# Editing a nanobody against EpsM

How does a binder cover exposed hydrophobic side chains while also satisfying the backbone groups and charges of both signs that lie among them? That is the problem posed by this site on EpsM, a putative acetyltransferase from Peptococcaceae. Every structure and effect described here comes from comparing computer predictions, not from measurement.

Target sequence: MNTKKIAIVGAGGFGREVLWLIRECNDYATEKTGKPLYTVVGFITNEAGDKGHLLCDEPVLGSYDWFSAHRDTYALCAVGNPRTRFSVVRHLSDVGVRFASVIHPSARVSRYVEIGEGSVVCAGAILTTQVKVGKHVHINLNSTIGHDVVIGDYSTIAPGVNISGNVLIGPGCDLGTNCAIIQGLRIGSGVTVGAGAVVHRDVDANTVSVGVPAKAIKTLAKFEMPD

Starting nanobody: QVQLQESGGGLVQAGDSLRLSCAASGRTYGILASGWFRQAPGKEREFVAGISWFGGSTHYADFVKGRFTISRDNVKNTVYLQMNSLKPEDTAVYYCAALPVSESSSRADDYDYWGQGTQVTVSS

Structure prediction before any mutation:
Amino acid sequence: MNTKKIAIVGAGGFGREVLWLIRECNDYATEKTGKPLYTVVGFITNEAGDKGHLLCDEPVLGSYDWFSAHRDTYALCAVGNPRTRFSVVRHLSDVGVRFASVIHPSARVSRYVEIGEGSVVCAGAILTTQVKVGKHVHINLNSTIGHDVVIGDYSTIAPGVNISGNVLIGPGCDLGTNCAIIQGLRIGSGVTVGAGAVVHRDVDANTVSVGVPAKAIKTLAKFEMPD
Amino acid sequence: QVQLQESGGGLVQAGDSLRLSCAASGRTYGILASGWFRQAPGKEREFVAGISWFGGSTHYADFVKGRFTISRDNVKNTVYLQMNSLKPEDTAVYYCAALPVSESSSRADDYDYWGQGTQVTVSS
């Protein structure tokens, strides 16, 4: 059985963490079955001058047009910024690129969880019950997702985020490291929550909220998500 | 991570039934979206049936309509393929597969996890 070929889109810090995530998936699979699951072929960037450089022993293959000559290779978008990730994924989708989804072996995901295409679940993440994770969502290291949570497409859940039960998170959100969201809240699309913030009330779309308790301090451009 | 192991294959007569099992083990995924594929000698691997993760939605290749049923037992982490009214052209190695998304796919390349396969031989 051939491995699934993956090119990691985005060569920044998170891209290198995704590479390591995939290697740990392979180590676990090899230990259990004698065979890896994935072949990482390299990184894709939007910088033409990066081609040929090695990152963590994997080559930078070129820009997005690399996929046109490599149609058997899946993309995994590791661009952390939700708005940028949406733009990148839309371009790749428009030309027929297919996307991989990966879950770290140490993540605890109940059988009552739904996970959309292109999403990444990192080490130590805990997704409890009746959780719906959208497409191209990043759930980073040690984050916890309570019961009946919905996470909209393209949202980034940074490390150590704690989301209580019955929270609805819109698409394109960026939830900062170690922020906490209490039970039963609605977080609008395109919201950014500052690191360490405690969200105790609903958050209007396209705002930045920071602090304890979190307060809106800025309005952002509307997150463009076609219905 | 999920490890898949098929069982229940064998040699049968045309018109007989078999039930294939695919036991999933490993990390906490339970049973992901799953599918059955088959490969006859000299032919490409082809989709047989798929079942979604939680909701249990199923779909089938046209050639098996009405004869095969995919199902799952979430407590046992096992996916089944009930094959009735078997024909010699059903002779193949049958593979179970899974992927870490909720919707199954008819495209083999979309699947991450594969079993070793179990031989089904239908004599006339």

Residues are numbered sequentially along each chain, not by an antibody scheme. All edits are in the binder, and each candidate is compared with the template, the leading design at that point.

## Y29S, G55D, E103S

Q: Binder Y29 in CDR1 rests against target I103, while G55 in CDR2 and E103 in CDR3 make no lasting contact. What do these edits do?

A: Predicted affinity falls, and the template stays. The candidate cannot be placed reliably, so its contacts are unknown and no single edit can be blamed.

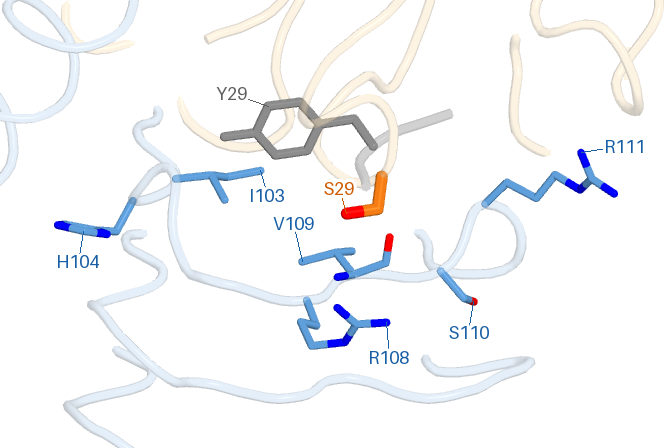
Y29S is overlaid on the template's pose near target I103 and V109, with the old side chain gray, the new one orange and target residues blue. The close-ups each come from a single predicted structure, whose polar contacts are dashed; the text goes by what most predictions agree on, which may be fewer bonds.

## R27N, Y29R, P100D

Q: Binder R27 in CDR1 hydrogen-bonds to the backbone of target P105 and S106. Y29 touches target I103, and P100 in CDR3 touches S101 and I103. How do these replacements fare?

A: They come out behind in the prediction, with an uncertain pose, and are dropped. Putting charges beside hydrophobic I103 may be costly.

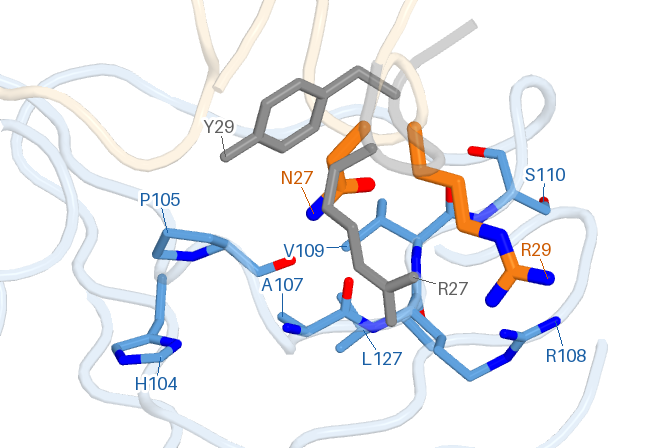
R27N and Y29R are overlaid on the template's pose near target P105 and R108.

## Y29L, F54I, D110R

Q: Binder Y29 meets target I103, and F54 in CDR2 meets Y112. D110 in CDR3 hydrogen-bonds to target K4 and Y74 and forms a salt bridge with R98. What follows from editing all three?

A: The modelled interface deteriorates, and the template is kept. No dependable pose emerges, but arginine at 110 would plausibly be repelled by target K4 and R98.

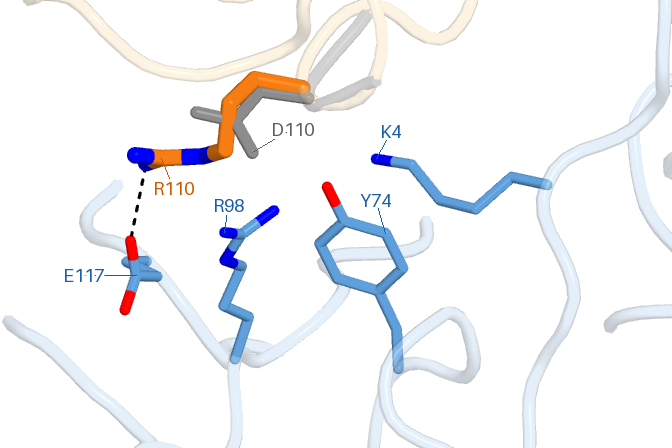
D110R is shown with target K4, Y74 and R98.

## R107Y, D110G, D112S

Q: In CDR3, binder R107 lies against the like-charged target R98, and D110 pairs with that same arginine. D112 salt-bridges target K4 and hydrogen-bonds to Y38. What if all three charges go?

A: The predicted effect is negative, so the edits are discarded. The pose is unresolved, though losing the salt bridges may outweigh any relief from repulsion.

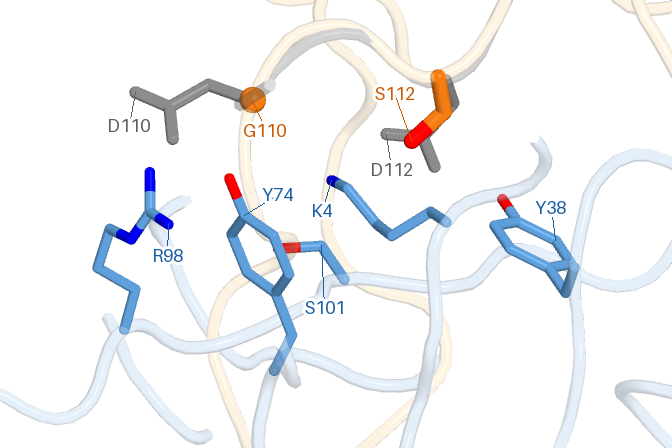
D110G and D112S are overlaid on the template's pose near target K4, Y38 and R98.

## Y29H, P100K, Y111V

Q: Binder Y29 and P100 both contact target I103, while Y111 in CDR3 only grazes K4. How does this candidate compare?

A: The modelled interaction gets weaker, leaving the template unchanged. With no trustworthy pose, one can only suspect that a flexible, charged lysine substitutes poorly for rigid proline.

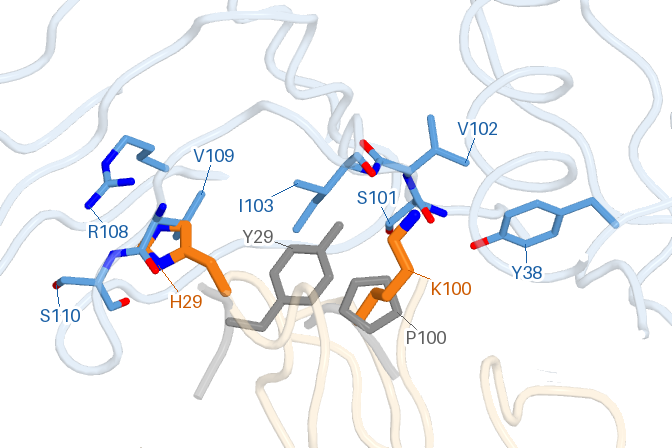
Y29H and P100K are overlaid on the template's pose near target S101 and I103.

## S102G, R107Y, Y111L

Q: Binder S102 in CDR3 touches target E114 and hydrogen-bonds to the I115 backbone, partly through its own backbone. R107 adjoins target R98, and Y111 brushes K4. What happens?

A: Predicted affinity falls, and the candidate is set aside. Its placement is doubtful, but glycine lacks serine's hydroxyl and could loosen the backbone pairing.

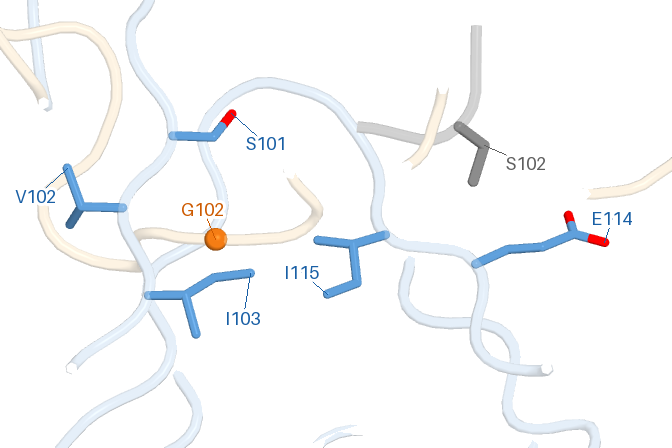
S102G is overlaid on the template's pose near target E114 and I115.

## Y29S, A33S, L99M

Q: Binder Y29 leans on target I103, whereas A33 in CDR1 and L99 in CDR3 have no regular partner on the target. What is the result?

A: The modelled interface improves greatly, and this becomes the template. Binder S29 hydrogen-bonds to the backbone of target A107 and touches V109, while S33 and M99 still lack lasting contacts. Binder I31 gains a backbone hydrogen bond to target R111 as N74 loses its own, and F54 reaches target V113 and Q130.

A smaller residue at 29 may let the loops settle closer. Yet Y29S also appeared in a losing candidate, so the accompanying edits matter.

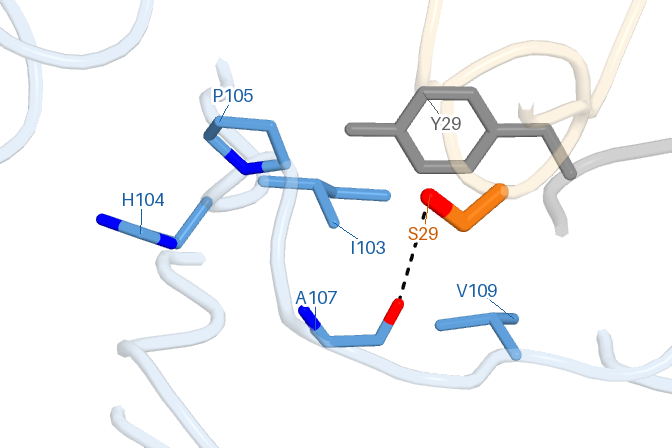
Y29S is shown with target I103, A107 and V109.

## M99L, P100F, S104V

Q: Binder P100 sits against target S101 and I103, and its CDR3 neighbours M99 and S104 make no consistent contact. How do these edits perform?

A: The candidate comes out far behind in the prediction and is dropped. No firm pose explains why, although phenylalanine may be too bulky for proline's place.

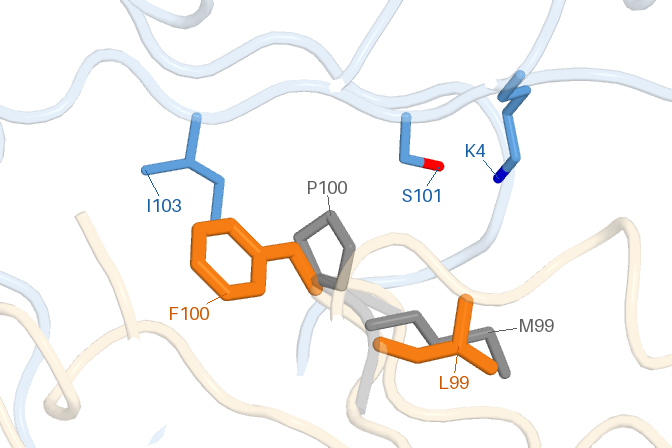
P100F and M99L are overlaid on the template's pose near target S101 and I103.

## I31Y, F54W, R107F

Q: The backbone of binder I31 in CDR1 bonds to target R111. F54 covers target Y112, V113, E114 and Q130, and R107 meets R98. What do new aromatic side chains bring?

A: Predicted affinity falls sharply, so the template stands. The pose is uncertain, and crowding by larger rings at 31 and 54 is one possible cause.

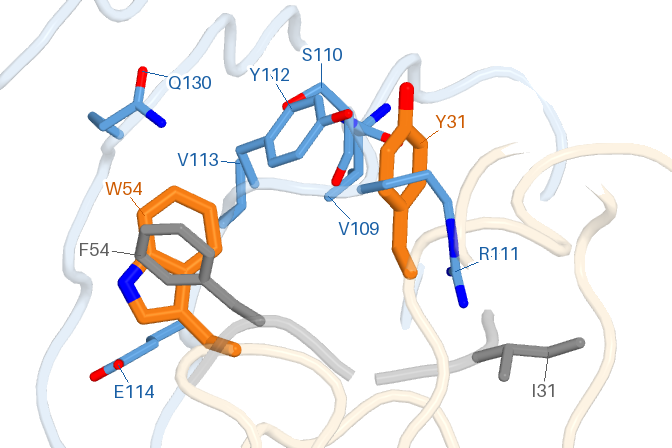
F54W and I31Y are overlaid on the template's pose near target R111, Y112 and Q130.

## R27Y, W53E, Y111F

Q: Binder R27 contacts target P105, W53 in CDR2 lies along R111, and Y111 skims K4. What is the effect of replacing them?

A: The predicted effect is strongly negative, and nothing is carried forward. The candidate has no reliable placement. Glutamate could in principle pair with target R111, but it gives up tryptophan's broad surface.

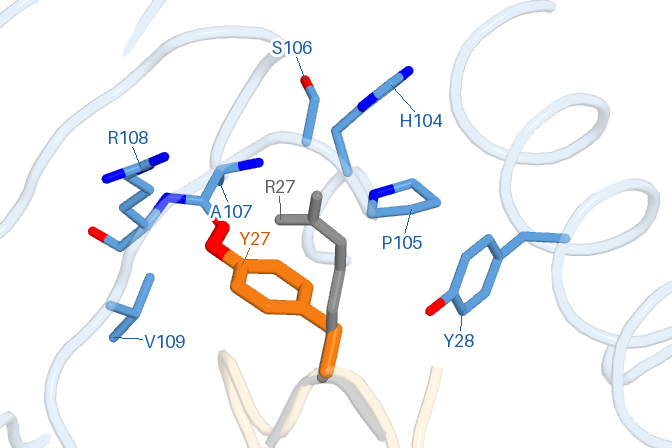
R27Y is shown with target Y28, P105 and R108.

## S29F, G55D, M99L

Q: Binder S29 bonds to the backbone of target A107 and touches V109, while G55 and M99 have no stable contacts. Where do these edits lead?

A: The modelled interaction gets much weaker, and the template is retained. The pose is unclear, but a ring at 29 may undo the closer fit, and aspartate at 55 may be repelled by target E114.

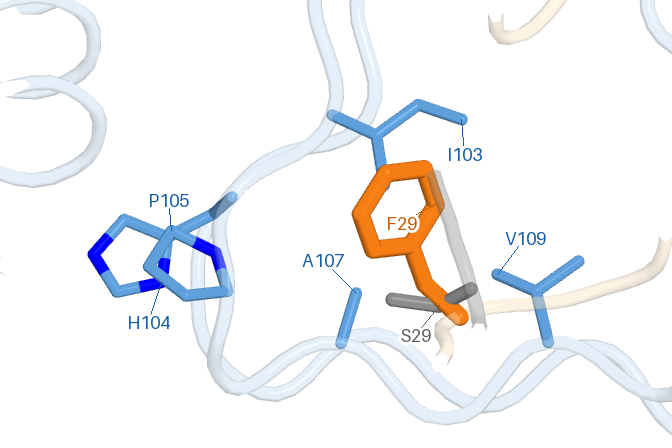
S29F is shown with target I103, A107 and V109.

## S29V, F54Y, G55K

Q: Binder S29 engages target A107 and V109, F54 spans Y112 to E114 plus Q130, and G55 has no lasting partner. How does this combination do?

A: Predicted affinity rises, making this the new template. Binder V29 gives up the hydrogen bond but nestles against target I103, A107 and V109. Y54 keeps the ring's contacts and adds a hydrogen bond to target Q130, and K55 reaches E114. A compact hydrophobe, an added hydroxyl and a complementary charge could each contribute.

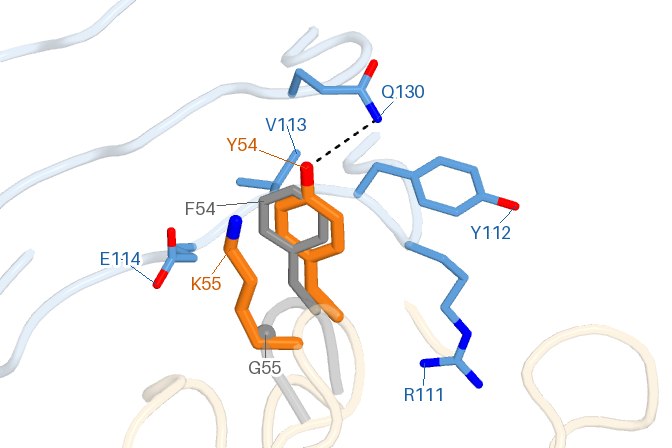
F54Y and G55K are shown with target Y112, E114 and Q130.

## R27K, Y54I, D109L

Q: Binder R27 touches target Y28 and bonds to the P105 backbone. Y54 covers target Y112 to E114 and bonds to Q130. D109 in CDR3 touches target Y74 and bonds to it through the binder backbone. What changes?

A: The candidate comes out behind in the prediction and is not kept. Binder K27 holds target P105 but loses Y28, I54 loses Q130, and Q1 loses A29. L109 preserves the Y74 contacts. The lost contacts apparently outweigh a new salt bridge between binder K55 and target E114.

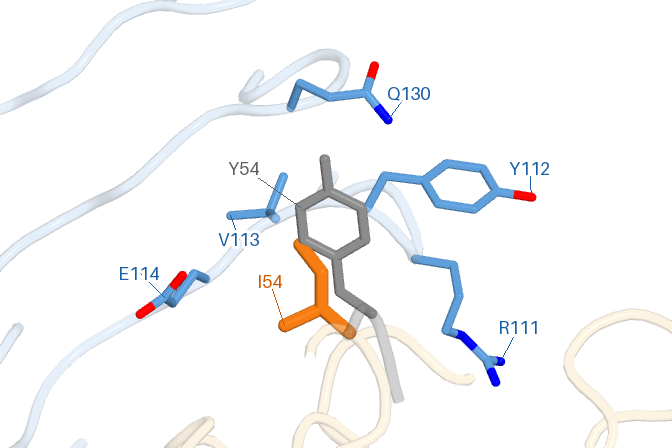
Y54I is shown with target Y112, V113 and Q130.

## V29F, Y54F, K55D

Q: Binder V29 contacts target I103, A107 and V109, Y54 bonds to Q130, and K55 lies beside E114. What comes of these edits?

A: The modelled interface deteriorates badly, and the template stays. No credible pose is found. Phenylalanine at 54 served in earlier templates, so bulk at 29 and an acid beside target E114 are likelier causes.

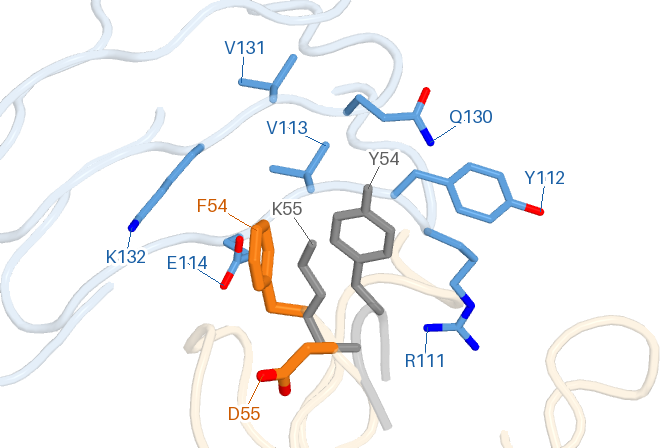
Y54F and K55D are overlaid on the template's pose near target E114 and Q130.

## T28K, P100Y, D110Y

Q: Binder T28 in CDR1 grazes target R111, P100 meets S101 and I103, and D110 links K4, Y74 and R98. How does the prediction respond?

A: Predicted affinity falls steeply, and the edits are dropped. The pose is in doubt, but tyrosine cannot form the salt bridge with target R98, and losing proline may reshape CDR3.

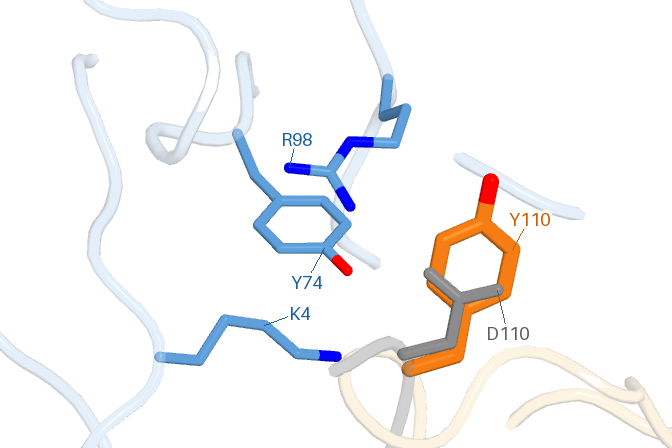
D110Y is shown with target K4, Y74 and R98.

## R107E, Y111N, D112Y

Q: Binder R107 abuts target R98, Y111 brushes K4, and D112 bonds to K4 and Y38. What does rearranging these charges do?

A: The predicted effect is large and negative, so the template holds. The pose cannot be trusted. Glutamate might suit target R98, but removing the acid that pairs with K4 may cost more.

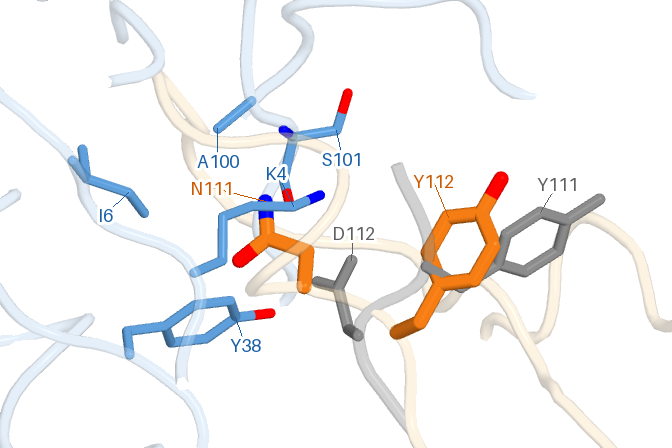
D112Y and Y111N are overlaid on the template's pose near target K4 and Y38.

## R107P, D109Q, D112N

Q: Binder R107 touches target R98, D109 rests on Y74, and D112 salt-bridges K4 and bonds to Y38. How do neutral replacements compare?

A: The modelled interaction gets far weaker, and the template is unchanged. Binder P107 loses target contact, and Q109 keeps only its backbone bond to target Y74. N112 hydrogen-bonds to target K4 and Y38 but cannot form a salt bridge. Binder R45 also loses target M1, and P100 loses S101. The missing charge pair and a reshaped loop may both contribute.

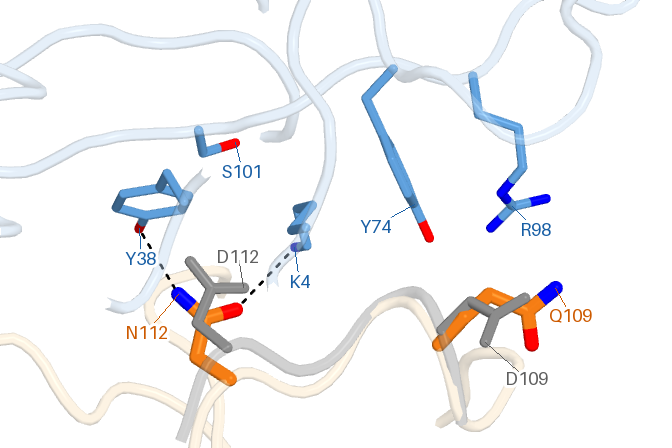
D112N and D109Q are shown with target K4, Y38 and Y74.

## The resulting design

The best design carries Y29V, A33S, F54Y, G55K and L99M. Its predicted interface is confident, and it comes out far ahead of the start in the prediction.

Final nanobody: QVQLQESGGGLVQAGDSLRLSCAASGRTVGILSSGWFRQAPGKEREFVAGISWYKGSTHYADFVKGRFTISRDNVKNTVYLQMNSLKPEDTAVYYCAAMPVSESSSRADDYDYWGQGTQVTVSS

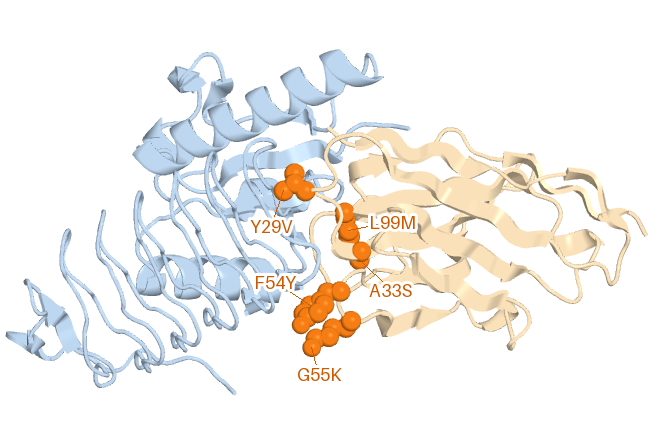
The final complex shows the target in pale blue and the binder in pale orange, with changed side chains as orange spheres.

## What this target wants

Because edits always came in groups, these preferences are inferences. The predictions favor a small residue at binder 29, such as valine against target I103, A107 and V109. They favor tyrosine at 54 to reach target Q130, and lysine at 55 beside E114. Binder S33 and M99 are retained, though contacts do not explain their role.

In CDR3, they favor keeping P100 against target I103, S102 paired with the I115 backbone, and aspartates at 110 and 112 facing target R98 and K4. Binder R27 at target P105 and W53 at R111 also support the modelled interface.

The predictions disfavor large rings at binder 29, aspartate at 55, and replacing P100, D110 or D112. Every candidate that replaced binder R107 also came out behind, despite the like charge of neighbouring target R98.